The starting design was a nanobody of 126 residues, set against a MarR family transcriptional regulator from Nocardia panacis. Every structure here was computed, and every verdict came from a prediction of the interface, not from a measured affinity.

Target sequence: MDPRALEILVKMGGLRGARTVEDIATFTRYGLDVTAAALDQLERRGSVERVAAWLPTAATHDRLVKRPDSFSHRQRIAVTVLHRCGARTGDEIAWLAGESATDMHRVVTWLHRFRCLYHVTAYQPVGRSRKPPNEPTNRIEDHPPLESENTTPTWG

Starting nanobody: QVQLQESGGGLVMTGGSLRLSCAVSGRTISVAAMAWFRQAPGKEREFVSGMSWSDGRTYSADSVKDRFTISRDKTKNTVYLQMNSLKPEDTAVYYCAARYWSGIFGLIHENSYNYWGQGTQVTVSS

Computed backbone of the complex, before any changes:
């Protein structure tokens, strides 16, 4: 096994939930091609698995910044998690937001139908629970600030 | 209003080189990322190469990684695509794309870009 694939697997074990190839490449600081090849190798060995995750469209990112109140409450929560945290599954969005997984699944399906979100492939280590721990329902504003590299666009 | 303008396309023989340019105008705010996509006849648009403006990291599709190099002019909002060792399968309309929300998410996905140029034709003949 490529030593870089093993290092990627170990680093993925420190992340909660699934990540896209480009997010893993960014986190590990390997190139996209190295990371993609490593994930393909790890998948063939059964060490990681593919899952479907969500990302907002560019229009949705802009809408969240300019007109956040144009979303319903749960829609705004979902797009805010994705905007700040990157690609996540519906279960992960629910966990991060303190929302019911069933409710969040309905919200993201609606947002996808109206082209506010799109599917991407993400990877997670095999044998990891994809369901978040059972926690009291809280609004996203009641959670600690999330790590985010998505900020308001800068023009200059 | 943001405008993207591609240039540098044309006809080239197999094995040849071209350099595409894309300039952003119309606003004073820096872009957060720029990328090149291409669309061959009858095919879906596909990612070619992109760059995050915040940290200068680049990403390229496996099919072009050893032949195409993305770069930028640090003094202006302009991105370049140096295309070497061109093959007939590189024949496509090449599109420049940009976004202004900062971050690293979705850099290889066309849905994460909301400003697009009109495209420039690259034709590679045998």
């Amino acid at each position: 096994m490529d030593p870089r694939a093993l290092e990627i697997l170990v680093k993925m074990g420190g992340l909660r939930g699934a990540r896209t190839v480009e997010d893993i490449a960014t986190f590990t600081r390997y190139g996209l091609d190295v990371t993609a090849a490593a994930l393909d190798q790890l998948e063939r060995r059964g060490s990681v698995e593919r899952v479907a995750a969500w990302l907002p469209t560019a229009a949705t990112h802009d809408r969240l910044v300019k007109r956040p109140d144009s979303f319903s409450h749960r829609q705004r929560i979902a797009v805010t998690v994705l905007h700040r945290c990157g690609a996540r599954t519906g279960d992960e969005i629910a966990w991060l937001a303190g929302e019911s997984a069933t409710d969040m699944h309905r919200v993201v399906t609606w947002l996808h139908r109206f082209r506010c979100l799109y599917h991407v492939t993400a990877y997670q280590p095999v044998g990891r629970s994809r369901k978040p721990p059972n926690e009291p329902t809280n609004r996203i504003e009641d959670h600690p600030p999330l790590e985010s590299e998505n900020t308001t666009p800068t023009w200059g | 209003q943001v405008q993207l303008q591609e240039s540098g396309g044309g006809l080239v023989m197999t094995g040849g080189s071209l350099r595409l340019s894309c300039a952003v105008s119309g606003r004073t705010i820096s872009v957060a990322a720029m990328a090149w996509f291409r669309q061959a006849p009858g095919k879906e648009r596909e990612f070619v190469s992109g760059m995050s403006w915040s940290d200068g990291r680049t990403y390229s599709a496996d099919s072009v990684k050893d032949r195409f190099t993305i770069s930028r002019d640090k003094t202006k909002n302009t991105v370049y695509l140096q295309m070497n060792s061109l093959k007939p399968e590189d024949t496509a309309v090449y599109y420049c794309a940009a976004r202004y929300w900062s971050g690293i998410f979705g850099l290889i996905h066309e849905n994460s870009y909301n400003y697009w140029g009109q495209g420039t034709q690259v034709t590679v003949s045998s």

Residues were numbered sequentially along each chain, not by an antibody scheme.

The binder's CDR3 made most of the contacts. Its W101, S102 and F105 lay against the target's H61, C85, G86 and tail residues around N150. Further along, binder I108 and H109 met target E22, H109 and N111 covered target Y118, and N111 and N114 held target A58, with N114 also hydrogen-bonding to target D62. From CDR2, R57 and Y59 rested on target T26, while framework K65 formed a salt bridge with target D33.

Each mutant was built on, and compared with, the best design so far, called the parent.

## Y100→K and N114→L

With Y100→K and N114→L in CDR3, the first mutant ranked far lower than the parent. Binder Y100 had only grazed target P153; lysine formed a salt bridge with target D62 but sat near the like-charged target K66. Leucine at 114 still touched target A58 but could not hydrogen-bond to D62. Either edit could have been responsible.

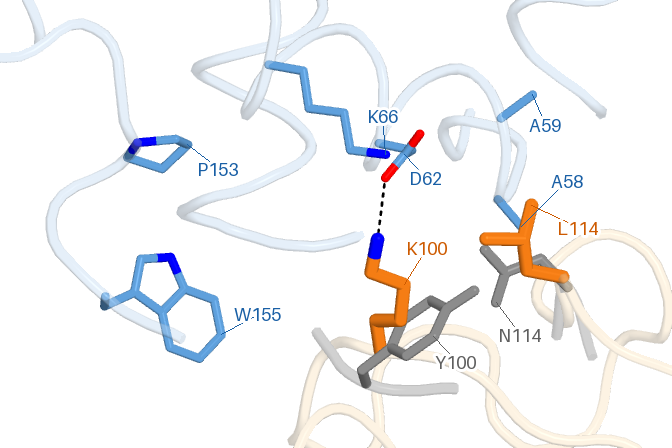
Y100→K and N114→L near target A58, D62 and K66, with old side chains gray, new ones orange and target residues blue. Here and below, any dashes link polar atoms that lie close in one sampled model; the text counts only contacts that most of the models share.

## R27→K and N114→S

R27→K in CDR1, paired with N114→S, also ranked far lower. Binder position 27 lost a faint contact with target W155. The shorter serine at 114 kept the hydrogen bond to target D62 but no longer packed against A58, and binder Y100 settled against D62. Keeping that hydrogen bond was evidently not enough for this pair.

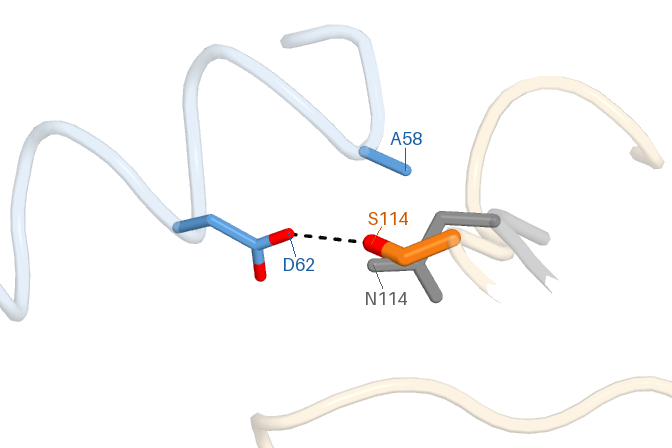
N114→S beside target A58 and D62.

## I108→G

The CDR3 edit I108→G left the binder much less likely to bind, by the model. Isoleucine had rested against target E22, and with glycine no reliable pose emerged. Removing the side chain may have cost both packing and loop stiffness.

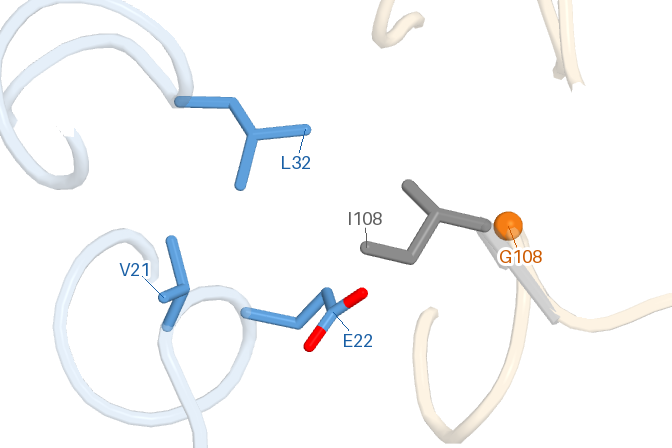
I108→G near target V21, E22 and L32.

## F105→L

F105→L, also in CDR3, ranked far below the parent. The phenylalanine had lain against target C85, G86 and N150, whereas the leucine mutant could not be placed with confidence. Hydrophobic character alone apparently did not suffice here.

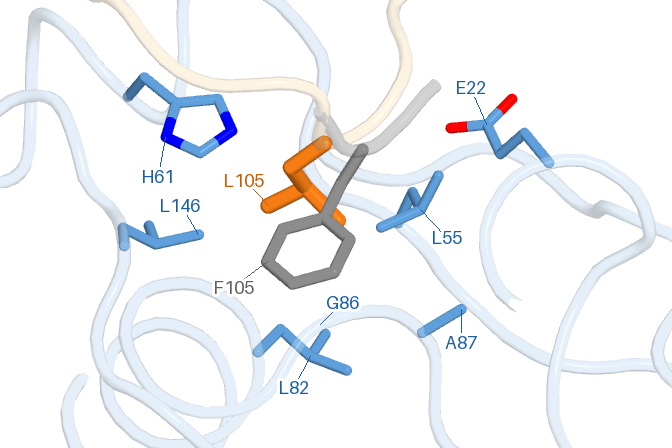
F105→L among target L55, H61, G86 and A87.

## S30→T

In CDR1, S30→T left the ranking essentially unchanged. Neither side chain made lasting contact with the target, so the added methyl group presumably had little to affect. The parent stayed.

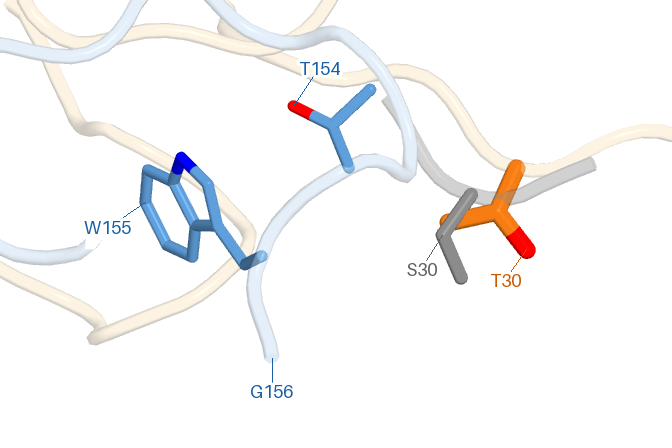
S30→T near target T154, W155 and G156.

## I104→V

The CDR3 mutant I104→V ranked about level with the parent and was not kept. Isoleucine had brushed target N150, and valine brushed T151 in a shifted pose. Neither seemed to contribute much packing.

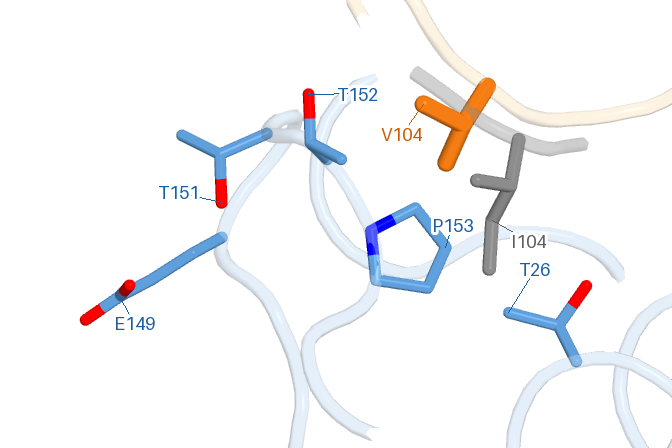
I104→V near target T26, E149 and T151.

## W101→L and F105→L

Combining W101→L with F105→L gave a far lower rank. Leucine at 101 kept target H61 but lost N150 and P153, while leucine at 105 lay against target L55 and G86. The pose moved, bringing binder I104 onto target E22 and breaking the hydrogen bonds from binder H109 to E22 and from N114 to target D62. Since F105→L had been damaging alone, the cost of losing the tryptophan remained unclear.

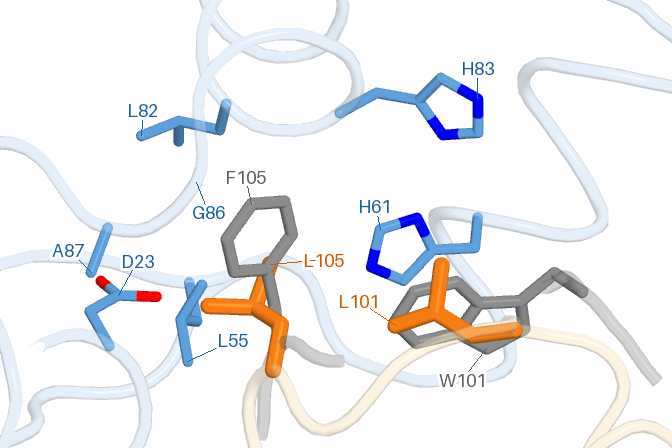
W101→L and F105→L near target L55, H61 and G86.

## Y113→T

Y113→T in CDR3 made binding much less likely, by the model. The tyrosine had scarcely reached target A58, yet without it there was no dependable pose. That contact did not explain the drop; perhaps the ring supported the loop's own fold.

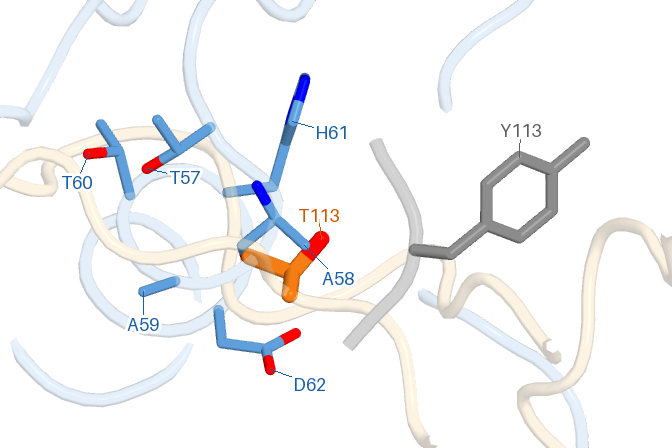
Y113→T, laid onto the parent's pose, near target T57, A58 and H61.

## Y100→V and I104→T

The CDR3 pair Y100→V and I104→T ranked higher and became the new parent. Both positions touched the target only lightly, with 100 moving from target P153 to D62 and 104 from N150 to E22.

More happened around them. Binder Y59 gained packing with target E22, W101 with A58, and F105 with L55 as it left C85. Binder R57 moved clear of the like-charged target R29, although H109 lost its hydrogen bond to E22. The smaller side chains may have let the loop seat better, but neither could be credited alone.

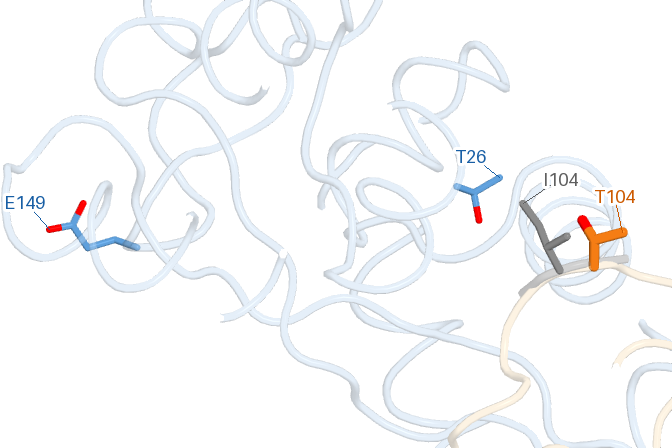
I104→T near target T26 and E149.

## L107→Y

L107→Y in CDR3 made no real difference to the rank, and leucine was retained. Its backbone hydrogen bond to target E22 gave way to tyrosine packing there. As the pose shifted, binder W101 reached target H83, V100 packed against target D62, and the binder's own D62 bonded to the backbone of target D33. Binder R57 and Y59, however, lost contacts with target T26, so gains and losses seemed to cancel.

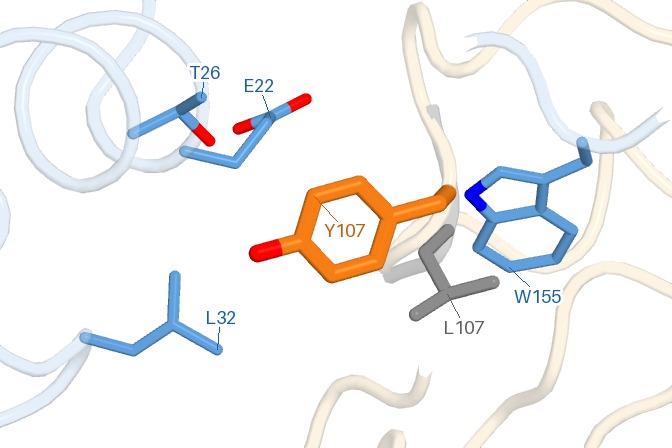
L107→Y beside target E22, T26 and L32.

## I108→V and Y113→R

Together, I108→V and Y113→R ranked far lower. In this parent, binder I108 only skimmed target E22 and L32, and Y113 skimmed A58, yet the mutant had no trustworthy pose. Both positions had already proved sensitive alone, suggesting a role in shaping CDR3.

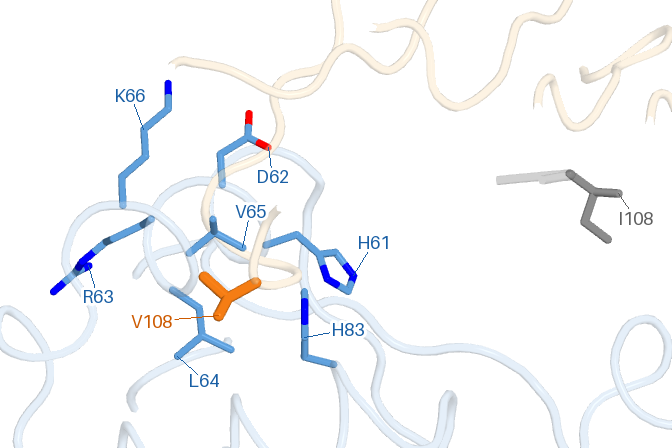
I108→V, laid onto the parent's pose, with target H61, D62, K66 and H83.

## L107→F and N114→Q

By the model, L107→F with N114→Q was less likely to bind. Phenylalanine packed against target E22 and L32 but gave up the backbone hydrogen bond to E22. The longer glutamine kept target A58 and lost the bond to target D62. In the shifted pose, binder H109 and S112 bonded to target E22 and Y118, while R57, Y59 and F105 lost packing. The edits could not be separated, though each replacement of N114 had now accompanied a drop.

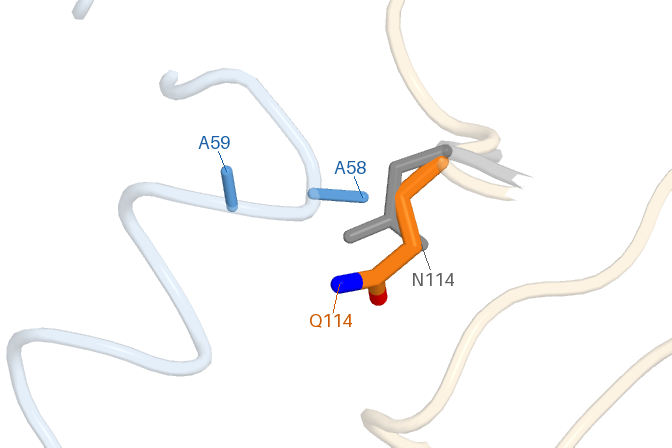
N114→Q near target A58 and A59, with the parent laid onto the new pose.

## S112→T

The CDR3 edit S112→T ranked lower. Both side chains made only glancing contact with target A58 and Y118, but the pose shifted: binder W101 left A58, and F105 picked up target C85. The extra bulk may have nudged the loop out of place.

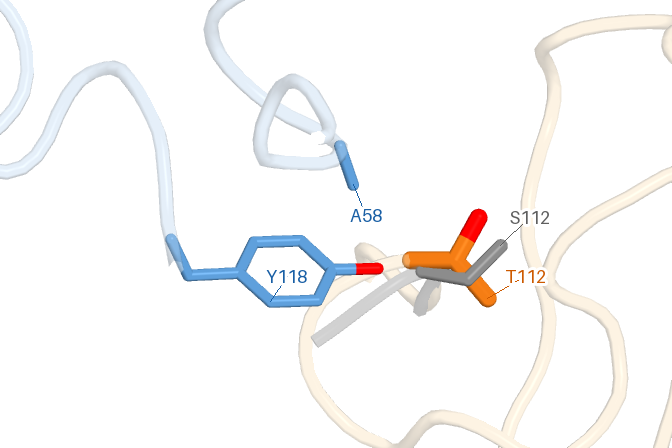
S112→T near target A58 and Y118, with the parent laid onto the new pose.

## T58→S and F105→S

T58→S in CDR2, together with F105→S, ranked higher, and both edits were carried forward. Binder position 58 had no stable target contact before or after. At 105, phenylalanine had packed against target L55, H61, H83 and G86. Serine kept L55 and G86 and added hydrogen bonds, to target D23 through both backbone and hydroxyl, and to the backbone of A87.

The pose shifted too. Binder R57 left target T26, packed against R29 and bonded to the backbones of A25 and Y30, while Y59 and W101 lost some packing. A small hydroxyl side chain plausibly reached polar partners that neither phenylalanine nor leucine could use, though serine was never tested alone.

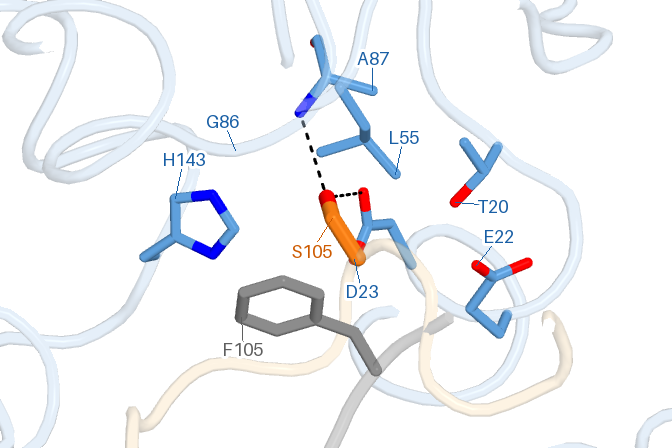
F105→S among target D23, L55, G86 and A87.

## A33→Y

With A33→Y in CDR1, the binder was more likely to bind, by the model, and this mutant became the parent. Neither residue held a steady contact with the target. Instead, binder W101 gained packing with target L55 and a hydrogen bond to the backbone of H83, although R57 came close to the like charge of target R29. The tyrosine may have braced CDR3 from within the nanobody.

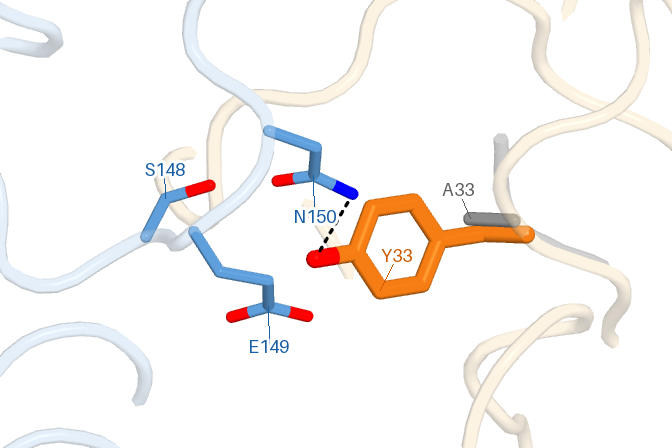
A33→Y with target S148, E149 and N150.

## S52→A

S52→A in CDR2 ranked about the same, so serine stayed. Neither residue engaged the target consistently, and the hydroxyl appeared dispensable.

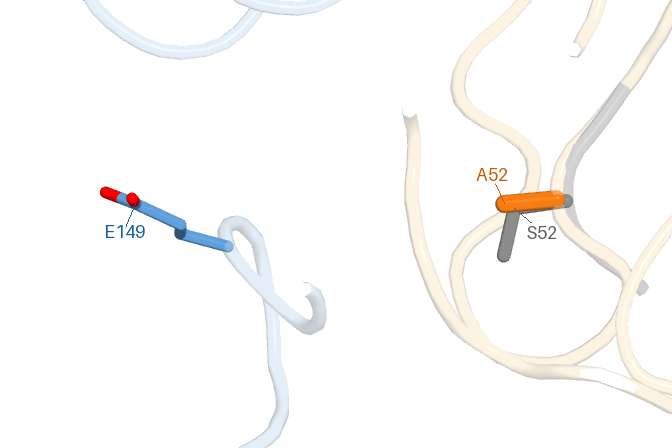
S52→A with target E149.

## S112→L

S112→L dropped the binder far down the ranking. Where serine had barely met target A58 and Y118, leucine packed against Y118, and binder H109 gained a hydrogen bond there. But the pose moved, and although binder R57 escaped the charge of target R29, Y59 lost its bond to T26 and S105 its packing with G86. As with threonine, a larger residue seemed to displace contacts elsewhere.

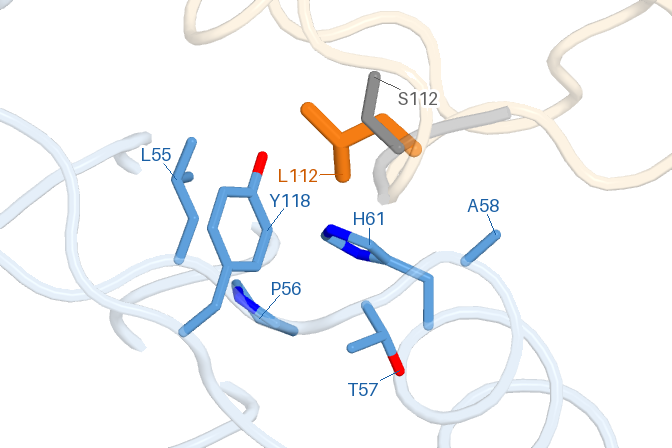
S112→L near target A58, H61 and Y118.

## The resulting design

The best design overall was the A33→Y mutant, which also carried T58→S, Y100→V, I104→T and F105→S. It ranked far higher than the start, with a confidently predicted interface.

Final nanobody: QVQLQESGGGLVMTGGSLRLSCAVSGRTISVAYMAWFRQAPGKEREFVSGMSWSDGRSYSADSVKDRFTISRDKTKNTVYLQMNSLKPEDTAVYYCAARVWSGTSGLIHENSYNYWGQGTQVTVSS

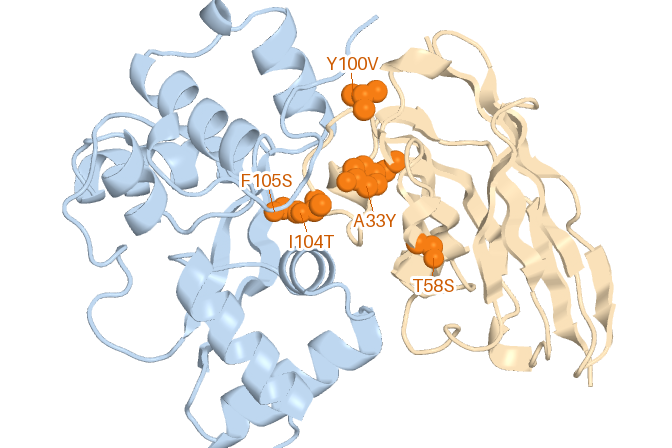
The final complex, target pale blue and binder pale orange, with side chains differing from the start as orange spheres.

## What this target wanted

The predictions favored a CDR3 that met the target's acidic E22 and D23 with hydrogen bonds. Small hydroxyl side chains at binder 104 and 105 bonded to D23, and the backbones of G106 and L107 to E22. Beside them, the large ring of binder W101 covered target L55, H61, H83 and G86. Binder H109 and N111 lay on target Y118, N111 paired backbones with A58, and asparagine at 114 combined packing on A58 with a bond to target D62.

Outside CDR3, the modelled interface used binder R57 to bond to the backbones of target A25 and Y30, Y59 to hold T26 and L32, and the positive K65 to pair with D33, though these positions were never varied.

The predictions also favored residues with little direct contact: tyrosine at binder 33 and 113, isoleucine at 108, a small serine at 112 and, as part of a pair, valine at 100. They argued against leucine at 105, added bulk at 112, and shrinking 108 or 113, and more tentatively against replacing N114. A new contact at the edited position was no guarantee of a higher rank when the rest of the binder shifted.